# Shaping an antibody Fv against diphthamide biosynthesis protein 3

The target is diphthamide biosynthesis protein 3: MAVSYYDEIELEDMEFDEGKQAFTYPCPCGDKFEITLEQLKNEEDIARCPSCTLLIRVIYDPLDFV

The starting Fv, numbered sequentially along each chain: VH: QVQLVQSGAEVKKPGSSVKVSCKASGGTFSLGRISWVRQAPGQGLEWMGWIIAVLDKTNYAQKFQGRVIITADESSNTAYMELNSLKSEDTAVYYCAKGPGIELSGGIYLLFRYLDIWGQGTMVTVSS VL: DIVLTQTPLSLPVSLGDQASISCRSSQSLQYSNGKARLHWYLQKPGQSPKLLIYKASNRASGVPDRFSGSGSGTDFTLKISRVEAEDLGVYFCSQSKIGSPYTFGAGTKLELK

Modelled complex:
């Protein structure tokens, strides 16, 4: 089943939140999309908003993490 | 502030090989991703490939696949580019270059892809 | 491979002129509202290239504010508001899009009339 994304955002355009250990990006609902460093290490590429159902696809190369 | 210092100019005959070194010195000694870019006399810039030493990963431009070997020695903070089967059209200045890295957590870095630090260049002349 | 087309290839100027250099990409260099993976380098005579602008519009450290980058998608511009003698040289655009080999434009030579 195809996933419908609100947007596609490159990881380096997101902000890293040290407290959450996650990258974040503004959501239209007023909250933020989130994807954790742990999720990225597992090669996941979907950031979710905790307050709504919107998704974004995170564009990154796993080789950019060292 | 990190500097990239390259080995000296070389004159080579067609069919031979050249190996250029690129040492990271000053400031932080992390190699990160080291790219090699060449420039023939009076010409533009041509990306040849990169290495990420800590991951033992390389990526080569298709044009150079099979002729270029990029390696690194983490203990000396030195990257190397070897170009085999040299031809006269390989006469160029060869640069190493790197981008920044940002520490995230627990010694994990995110490497950026733009090239903010360049070596001084190494002239390689191929003539019979 | 992503092709970058720079115009003009030669840009004669007088000191104090405004200069504008274009770079057009064969493919989009960004995703939606993100930053484009388009960078500008200056190579002064006899020197290595030096980064001027990264991700379309961000000035590198130590780069004067007379340099500005703009554009998105496939069309990008570097502007110099008042050309100084130290600005002369060859300007290259470059792209670093994920999944593609790095490529450079052919260069624009900024030179005195």
């Amino acid at each position: 089943m195809a996933v419908s994304y609100y947007d596609e955002i490159e990881l380096e355009d997101m902000e890293f939140d040290e407290g959450k250990q996650a990258f974040t990006y503004p959501c239209p609902c007023g909250d933020k999309f989130e994807i954790t460093l742990e999720q990225l290490k597992n090669e996941e590429d979907i950031a979710r908003c905790p307050s709504c159902t919107l998704l974004i696809r995170v564009i990154y190369d796993p080789l950019d993490f060292v | 502030q990190v500097q990239l210092v390259q080995s000296g100019a070389e004159v080579k005959k067609p069919g031979s090989s050249v190996k250029v070194s690129c040492k990271a010195s000053g400031g932080t000694f992390s190699l990160g991703r080291i790219s090699w870019v060449r420039q023939a006399p009076g010409q533009g810039l041509e990306w040849m490939g990169w290495i990420i030493a800590v991951l033992d990963k390389t990526n080569y431009a298709q044009k150079f696949q099979g002729r270029v070997i990029i390696t690194a020695d983490e203990s000396s903070n030195t990257a190397y580019m070897e170009l085999n089967s040299l031809k006269s059209e390989d006469t160029a200045v060869y640069y190493c270059a790197k981008g920044p890295g940002i520490e995230l957590s627990g010694g994990i870095y995110l490497l950026f892809r733009y090239l903010d630090i360049w070596g001084q260049g190494t002239m390689v002349t191929v003539s019979s | 491979d992503i092709v970058l087309t720079q115009t003009p290839l030669s840009l004669p100027v007088s000191l104090g002129d405004q200069a504008s250099i274009s770079c057009r990409s064969s493919q989009s260099l960004q995703y939606s509202n993100g930053k484009a993976r388009l960078h500008w380098y200056l190579q002064k005579p006899g020197q290595s290239p030096k980064l001027l602008i990264y991700k379309a519009s961000n000035r590198a450290s130590g780069v004067p504010d007379r340099f500005s980058g703009s554009g998105s998608g496939t069309d990008f511009t570097l502007k110099i508001s008042r050309v100084e003698a130290e600005d002369l040289g060859v300007y290259f655009c470059s792209q670093s899009k994920i999944g593609s080999p790095y490529t450079f434009g052919a260069g624009t030579k900024l030179e005195l009339k």

All structures and binding outcomes here are computed predictions, not measurements.

## The VH loops and their VL neighbours

The first design combines VH L104V+Y109F+L111F, and its predicted effect is weaker target engagement than the starting Fv, which remains the working design. VH Leu104 lies against target Phe16, Phe23 and Phe65; the shorter valine trades Phe65 for target Leu37. VH positions 109 and 111 keep their backbone hydrogen bonds to target Val66 and Asp64, but VH Phe111 no longer packs against the aspartate. A poorer side-chain fit is plausible, though no single change can be blamed.

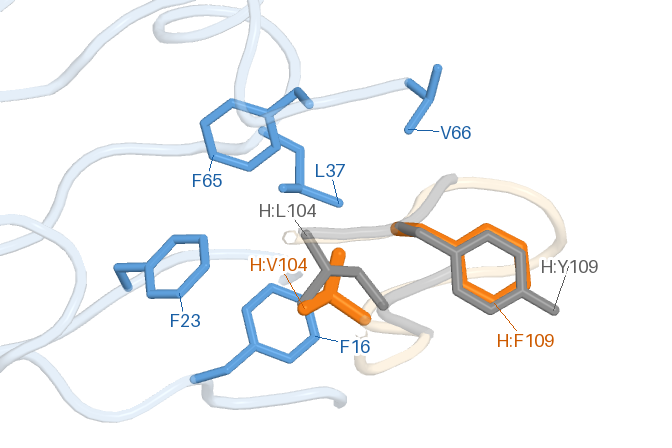
VH L104V+Y109F near target Phe16, Phe23, Leu37, Phe65 and Val66, with old side chains gray, new ones orange and target residues blue. Here and below, any dashes link polar atoms that lie close in one sampled model; the text follows the consensus of the predictions, so the two can differ.

Per the model, VH R33E+L111Y with VL R37S probably impairs recognition severely. In the working design, VH Arg33 pairs with target Asp64, VH Leu111 rests on that same residue, and VL Arg37 forms salt bridges with target Glu10, Glu12 and Asp13. The variant cannot be placed reliably, so repulsion between VH Glu33 and target Asp64 is only a reasonable suspicion.

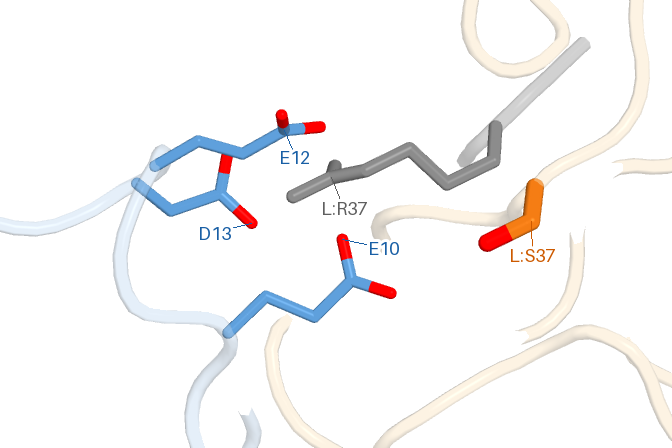
VL R37S beside target Glu10, Glu12 and Asp13.

With VH L104W+R113K and VL K55M, the binder likely ranks far below the working design. No dependable complex emerges. Methionine cannot make the salt bridges of VL Lys55 to target Glu12 and Asp13, and lysine may not span target Asp61 and Asp64 as VH Arg113 does. Tryptophan could also crowd the target phenylalanines around VH position 104.

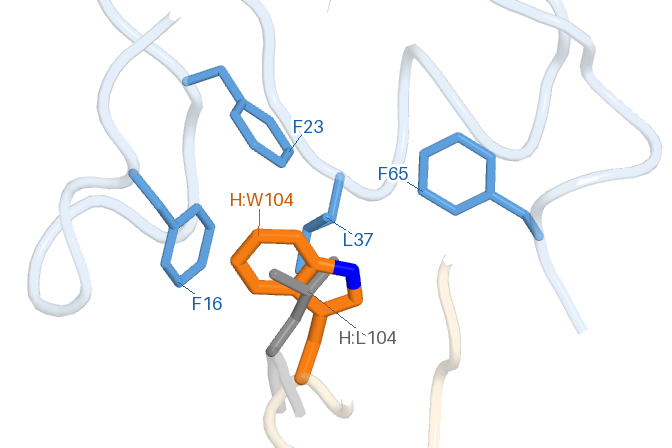
VH L104W among target Phe16, Phe23, Leu37 and Phe65.

Computationally, the design carrying VH R33H+V54I and VL Y31L binds less favorably than the working design. The Fv shifts on the target. VH His33 loses the salt bridge to target Asp64, as suits a shorter, mostly neutral side chain, and VH Ile54 gives up target Val66. VL Leu31 meets target Asp61, whereas tyrosine covered target Glu8, Glu10 and Ile59. New packing by VH Ile102 against target Phe16 and Phe23 apparently does not compensate.

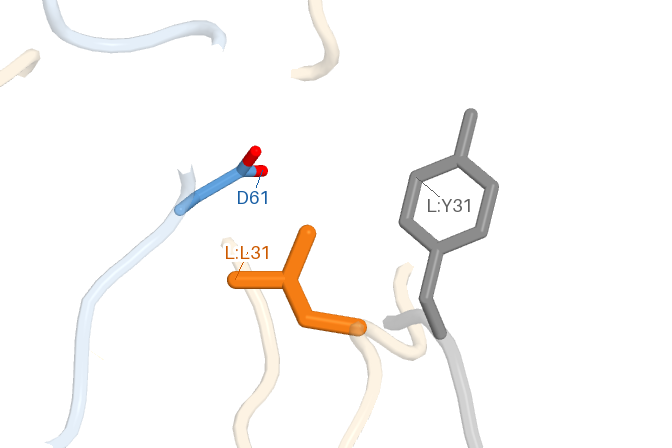
VL Y31L near target Asp61, with the old binder laid onto the new pose.

## CDR-L1 and the middle of CDR-H3

For the variant VH S105M with VL Y31R+R37L, predicted affinity falls far below that of the working design. The changes remove the VH Ser105 hydroxyl that bonds to target Gln21, the ring of VL Tyr31, and the charge of VL Arg37. The binding mode is uncertain, but leucine would offer no polar partner to target Glu10, Glu12 or Asp13.

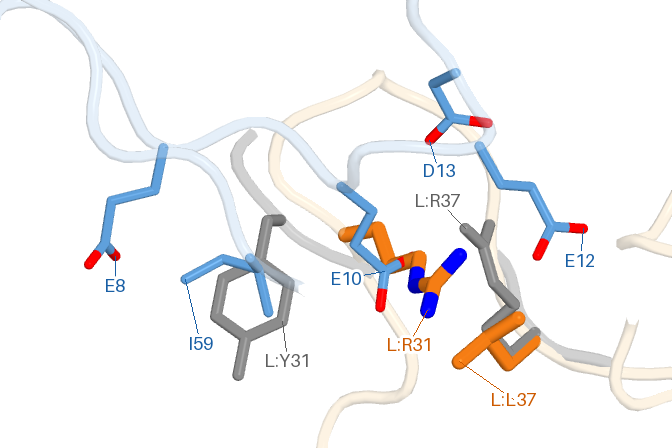
VL Y31R+R37L near target Glu8, Glu10, Glu12, Asp13 and Ile59, with the variant laid onto the earlier pose.

Applied to the working design, VL Y31L+N33G+R37H is predicted to be roughly neutral for binding, and is not kept. VL Leu31 still covers target Glu10 and Ile59, and glycine replaces an asparagine that only grazed target Asp7 and Tyr25. VL His37 loses the arginine's salt bridges but hydrogen-bonds to target Glu10. This suggests that a suitable hydrogen bond can stand in for charge here.

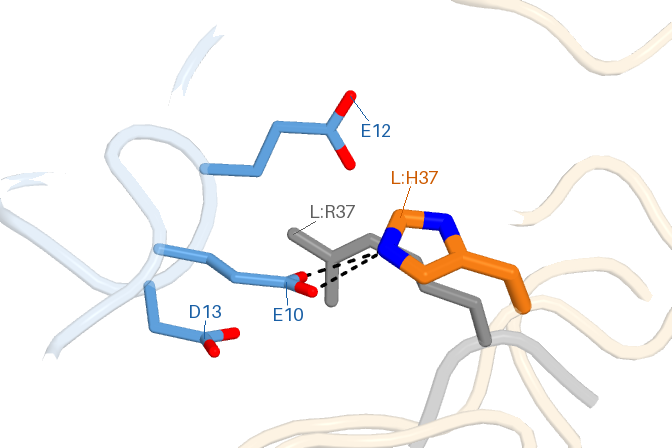
VL R37H facing target Glu10, Glu12 and Asp13.

The modelled effect of VH I108F with VL Y31I+R37N is a large drop in target engagement. VH Ile108 originally just brushes target Leu37, Lys41, Phe65 and Val66, while both VL residues contact target Glu10. Phenylalanine might be too bulky, or asparagine too short to reach the acids, but without a trustworthy structure neither idea can be checked.

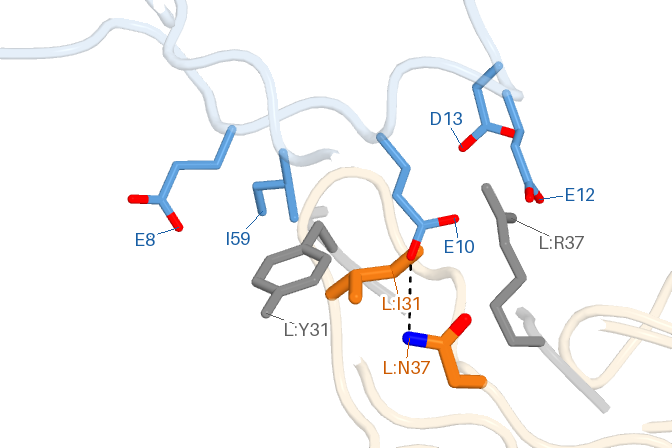
VL Y31I+R37N with target Glu8, Glu10, Glu12, Asp13 and Ile59.

According to the model, VH I108L+L111F with VL N33M probably harms recognition greatly. Again the Fv finds no convincing placement. VH Ile108 and VL Asn33 had only glancing contacts, whereas VH Leu111 sat against target Asp64 and Val66. Every design with an aromatic residue at VH position 111 has fared worse, though always alongside other changes.

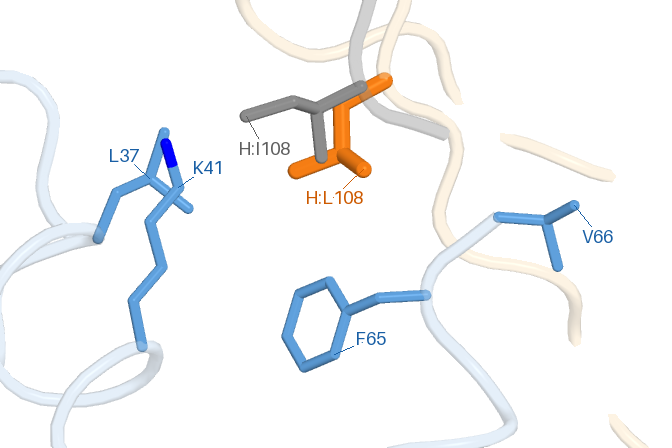
VH I108L near target Leu37, Lys41, Phe65 and Val66.

## Around target Glu10 and Glu12

With VL Q30F, the binder is predicted to rank above the starting Fv, and it becomes the working design. The glutamine had no lasting contact, but phenylalanine lies across target Glu8, Glu10 and Ile59, taking over the latter two from VL Tyr31. Glutamate has a nonpolar stem on which a ring can rest. Nearby, VL Asn33 gains a hydrogen bond to target Tyr25 and VL Lys35 a salt bridge to target Asp13, while VL Ser32 releases target Asp7. The gain belongs to this single change, perhaps partly through resettling of the loop.

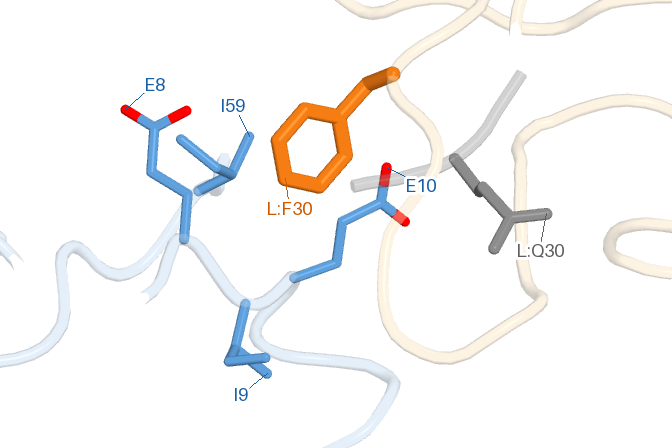
VL Q30F beside target Glu8, Ile9, Glu10 and Ile59.

In the computation, adding VH I102R+F112L and VL R37Q gives more favorable binding than the working design, and all three changes are carried forward. Where isoleucine made no stable contact, VH Arg102 hydrogen-bonds to the backbone of target Glu12 and Met14. VH Leu112 preserves the packing against target Glu12, and VL Gln37 replaces salt bridges to target Glu10 and Glu12 with hydrogen bonds. Salt bridges from VH Arg113 to target Asp61 and from VL Lys35 to target Asp13 disappear. The new backbone bonds may outweigh these losses, but their contribution is not isolated.

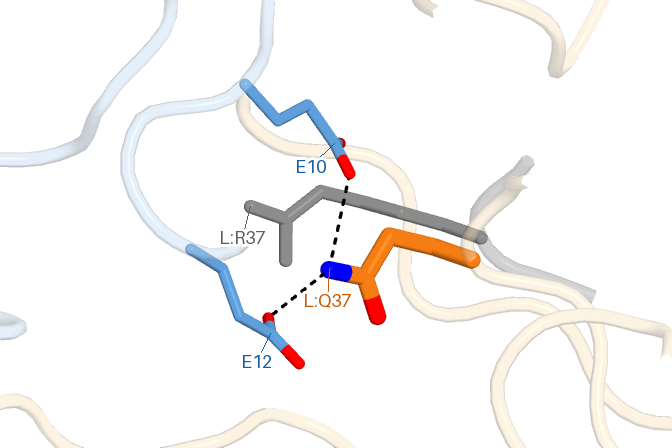
VL R37Q facing target Glu10 and Glu12.

## CDR-H2 and the target's acidic stretch

The variant VH D56G has about the same predicted affinity as the working design and is set aside. Neither aspartate nor glycine holds a steady contact with the target, which fits the outcome.

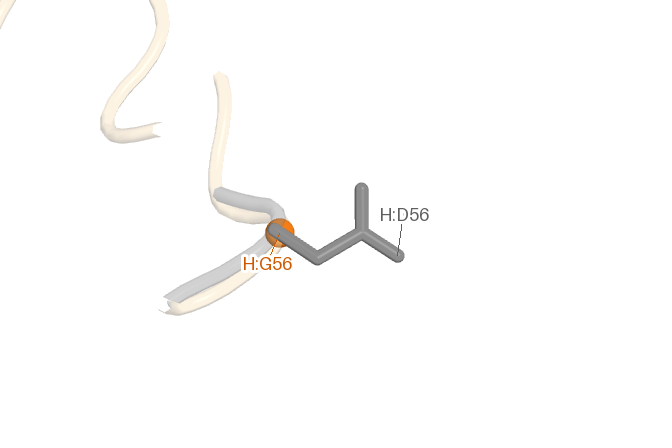
VH D56G, with no target residue close enough to be drawn.

Introduced into the working design, VL Y31R is expected to leave binding much as it is, and is not adopted. The tyrosine by now only skims target Glu8. Arginine packs against target Glu10 and Ile59 and forms a salt bridge with that glutamate, while VL Ile98 loses target Asp61. An added charge pair need not help, possibly because both partners must shed water to form it.

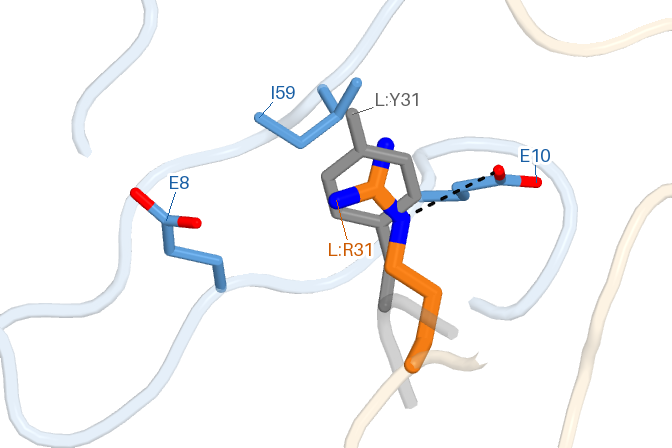
VL Y31R near target Glu8, Glu10 and Ile59.

The computed effect of VH I52W+K57R with VL Y31W is sharply reduced engagement. Both VH positions keep their contact with target Leu63, and VH Trp52 extends to target Phe65 and Val66. VL Trp31 bonds to target Glu10 and covers target Ile59. Meanwhile VH Leu55 loses target Leu63 and Val66, and VH Leu110 loses target Glu12. Crowding is possible, but the contacts do not explain so large a fall.

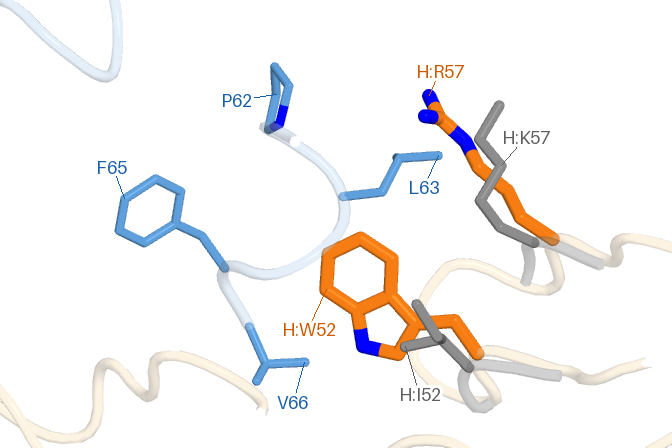
VH I52W+K57R beside target Pro62, Leu63, Phe65 and Val66.

Per the model, VL K55V alone probably impairs recognition severely. In the working design, VL Lys55 forms salt bridges with target Glu10, Glu12 and Asp13; valine scarcely reaches Glu12. VH Arg102 also loses its bond to the backbone of target Met14. Since nothing else is changed, this is good evidence that the acidic cluster favors a long, positive side chain here.

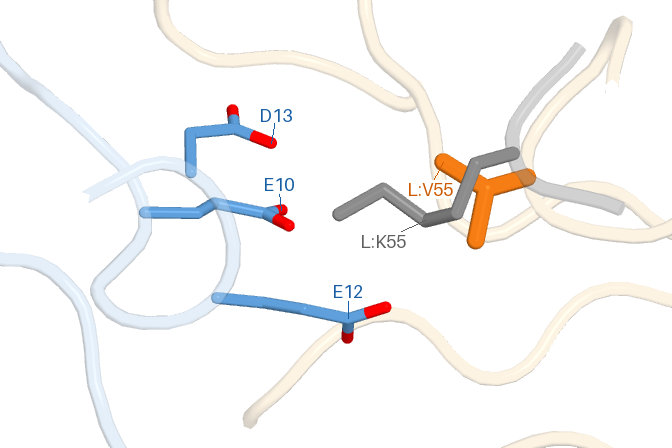
VL K55V facing target Glu10, Glu12 and Asp13.

With VH L55T+D56G+Y114R, the binder likely ranks above the working design, and it takes that place. VH Tyr114 only grazed target Glu12, whereas arginine forms a salt bridge with it. VH Thr55 gives up the leucine's packing against target Leu63 and Val66, VH Gly56 stays clear of the target, and VL Asn33 gains contacts with target Ile9 and Asp13. Because VH D56G alone was neutral, the new salt bridge is an attractive explanation, though the changes may act together.

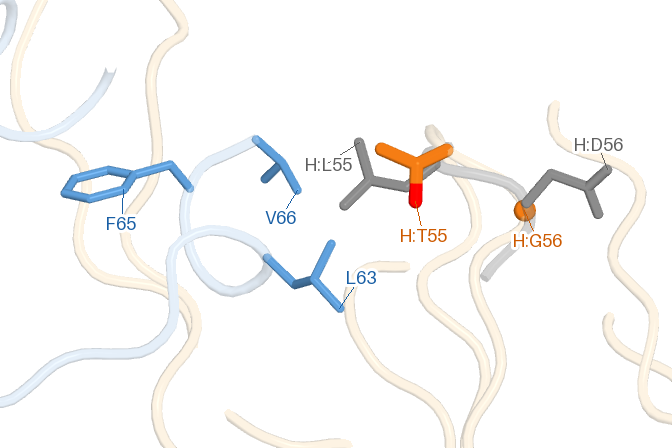
VH L55T+D56G near target Leu63, Phe65 and Val66.

## The whole interface

The best design overall carries VH L55T+D56G+I102R+F112L+Y114R and VL Q30F+R37Q. It is predicted to bind far better than the starting Fv, through a confidently modelled interface.

Its sequence is: VH: QVQLVQSGAEVKKPGSSVKVSCKASGGTFSLGRISWVRQAPGQGLEWMGWIIAVTGKTNYAQKFQGRVIITADESSNTAYMELNSLKSEDTAVYYCAKGPGRELSGGIYLLLRRLDIWGQGTMVTVSS VL: DIVLTQTPLSLPVSLGDQASISCRSSQSLFYSNGKAQLHWYLQKPGQSPKLLIYKASNRASGVPDRFSGSGSGTDFTLKISRVEAEDLGVYFCSQSKIGSPYTFGAGTKLELK

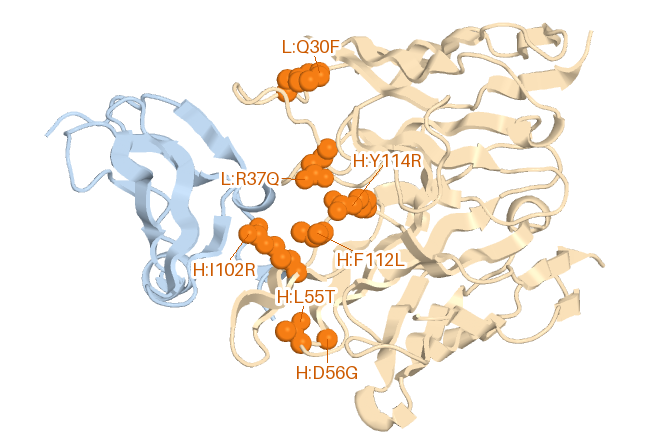
The final complex, with the target pale blue, the binder pale orange and side chains that differ from the start as orange spheres.

The predictions favor positive charges and hydrogen-bond donors around target Glu10, Glu12 and Asp13. VL Lys55 has the strongest support, joined by VH Arg114 and by VH Arg102 at the target backbone. VL position 37 accommodates arginine, histidine or glutamine, while combinations containing serine, asparagine or leucine there fare badly.

Near target Ile59, phenylalanine is favored at VL position 30. Its benefit may be indirect, since in the final complex VL Tyr31 again supplies the aromatic packing, beside VL Ile98.

On the hydrophobic side, the favored design keeps VH Leu104 among target Phe16, Phe23 and Phe65, with VH Leu110 alongside. VH Tyr109 and Leu111 pair backbone to backbone with target Val66 and Asp64, and VH Arg33 and Arg113 meet that aspartate's charge.

Above all, the predictions argue against trading VL Lys55 for a nonpolar residue. More tentatively, because the evidence comes from combined changes, they disfavor replacing VH Arg33 or Arg113, resizing VH Leu104, and placing aromatic bulk at VH positions 52 or 111.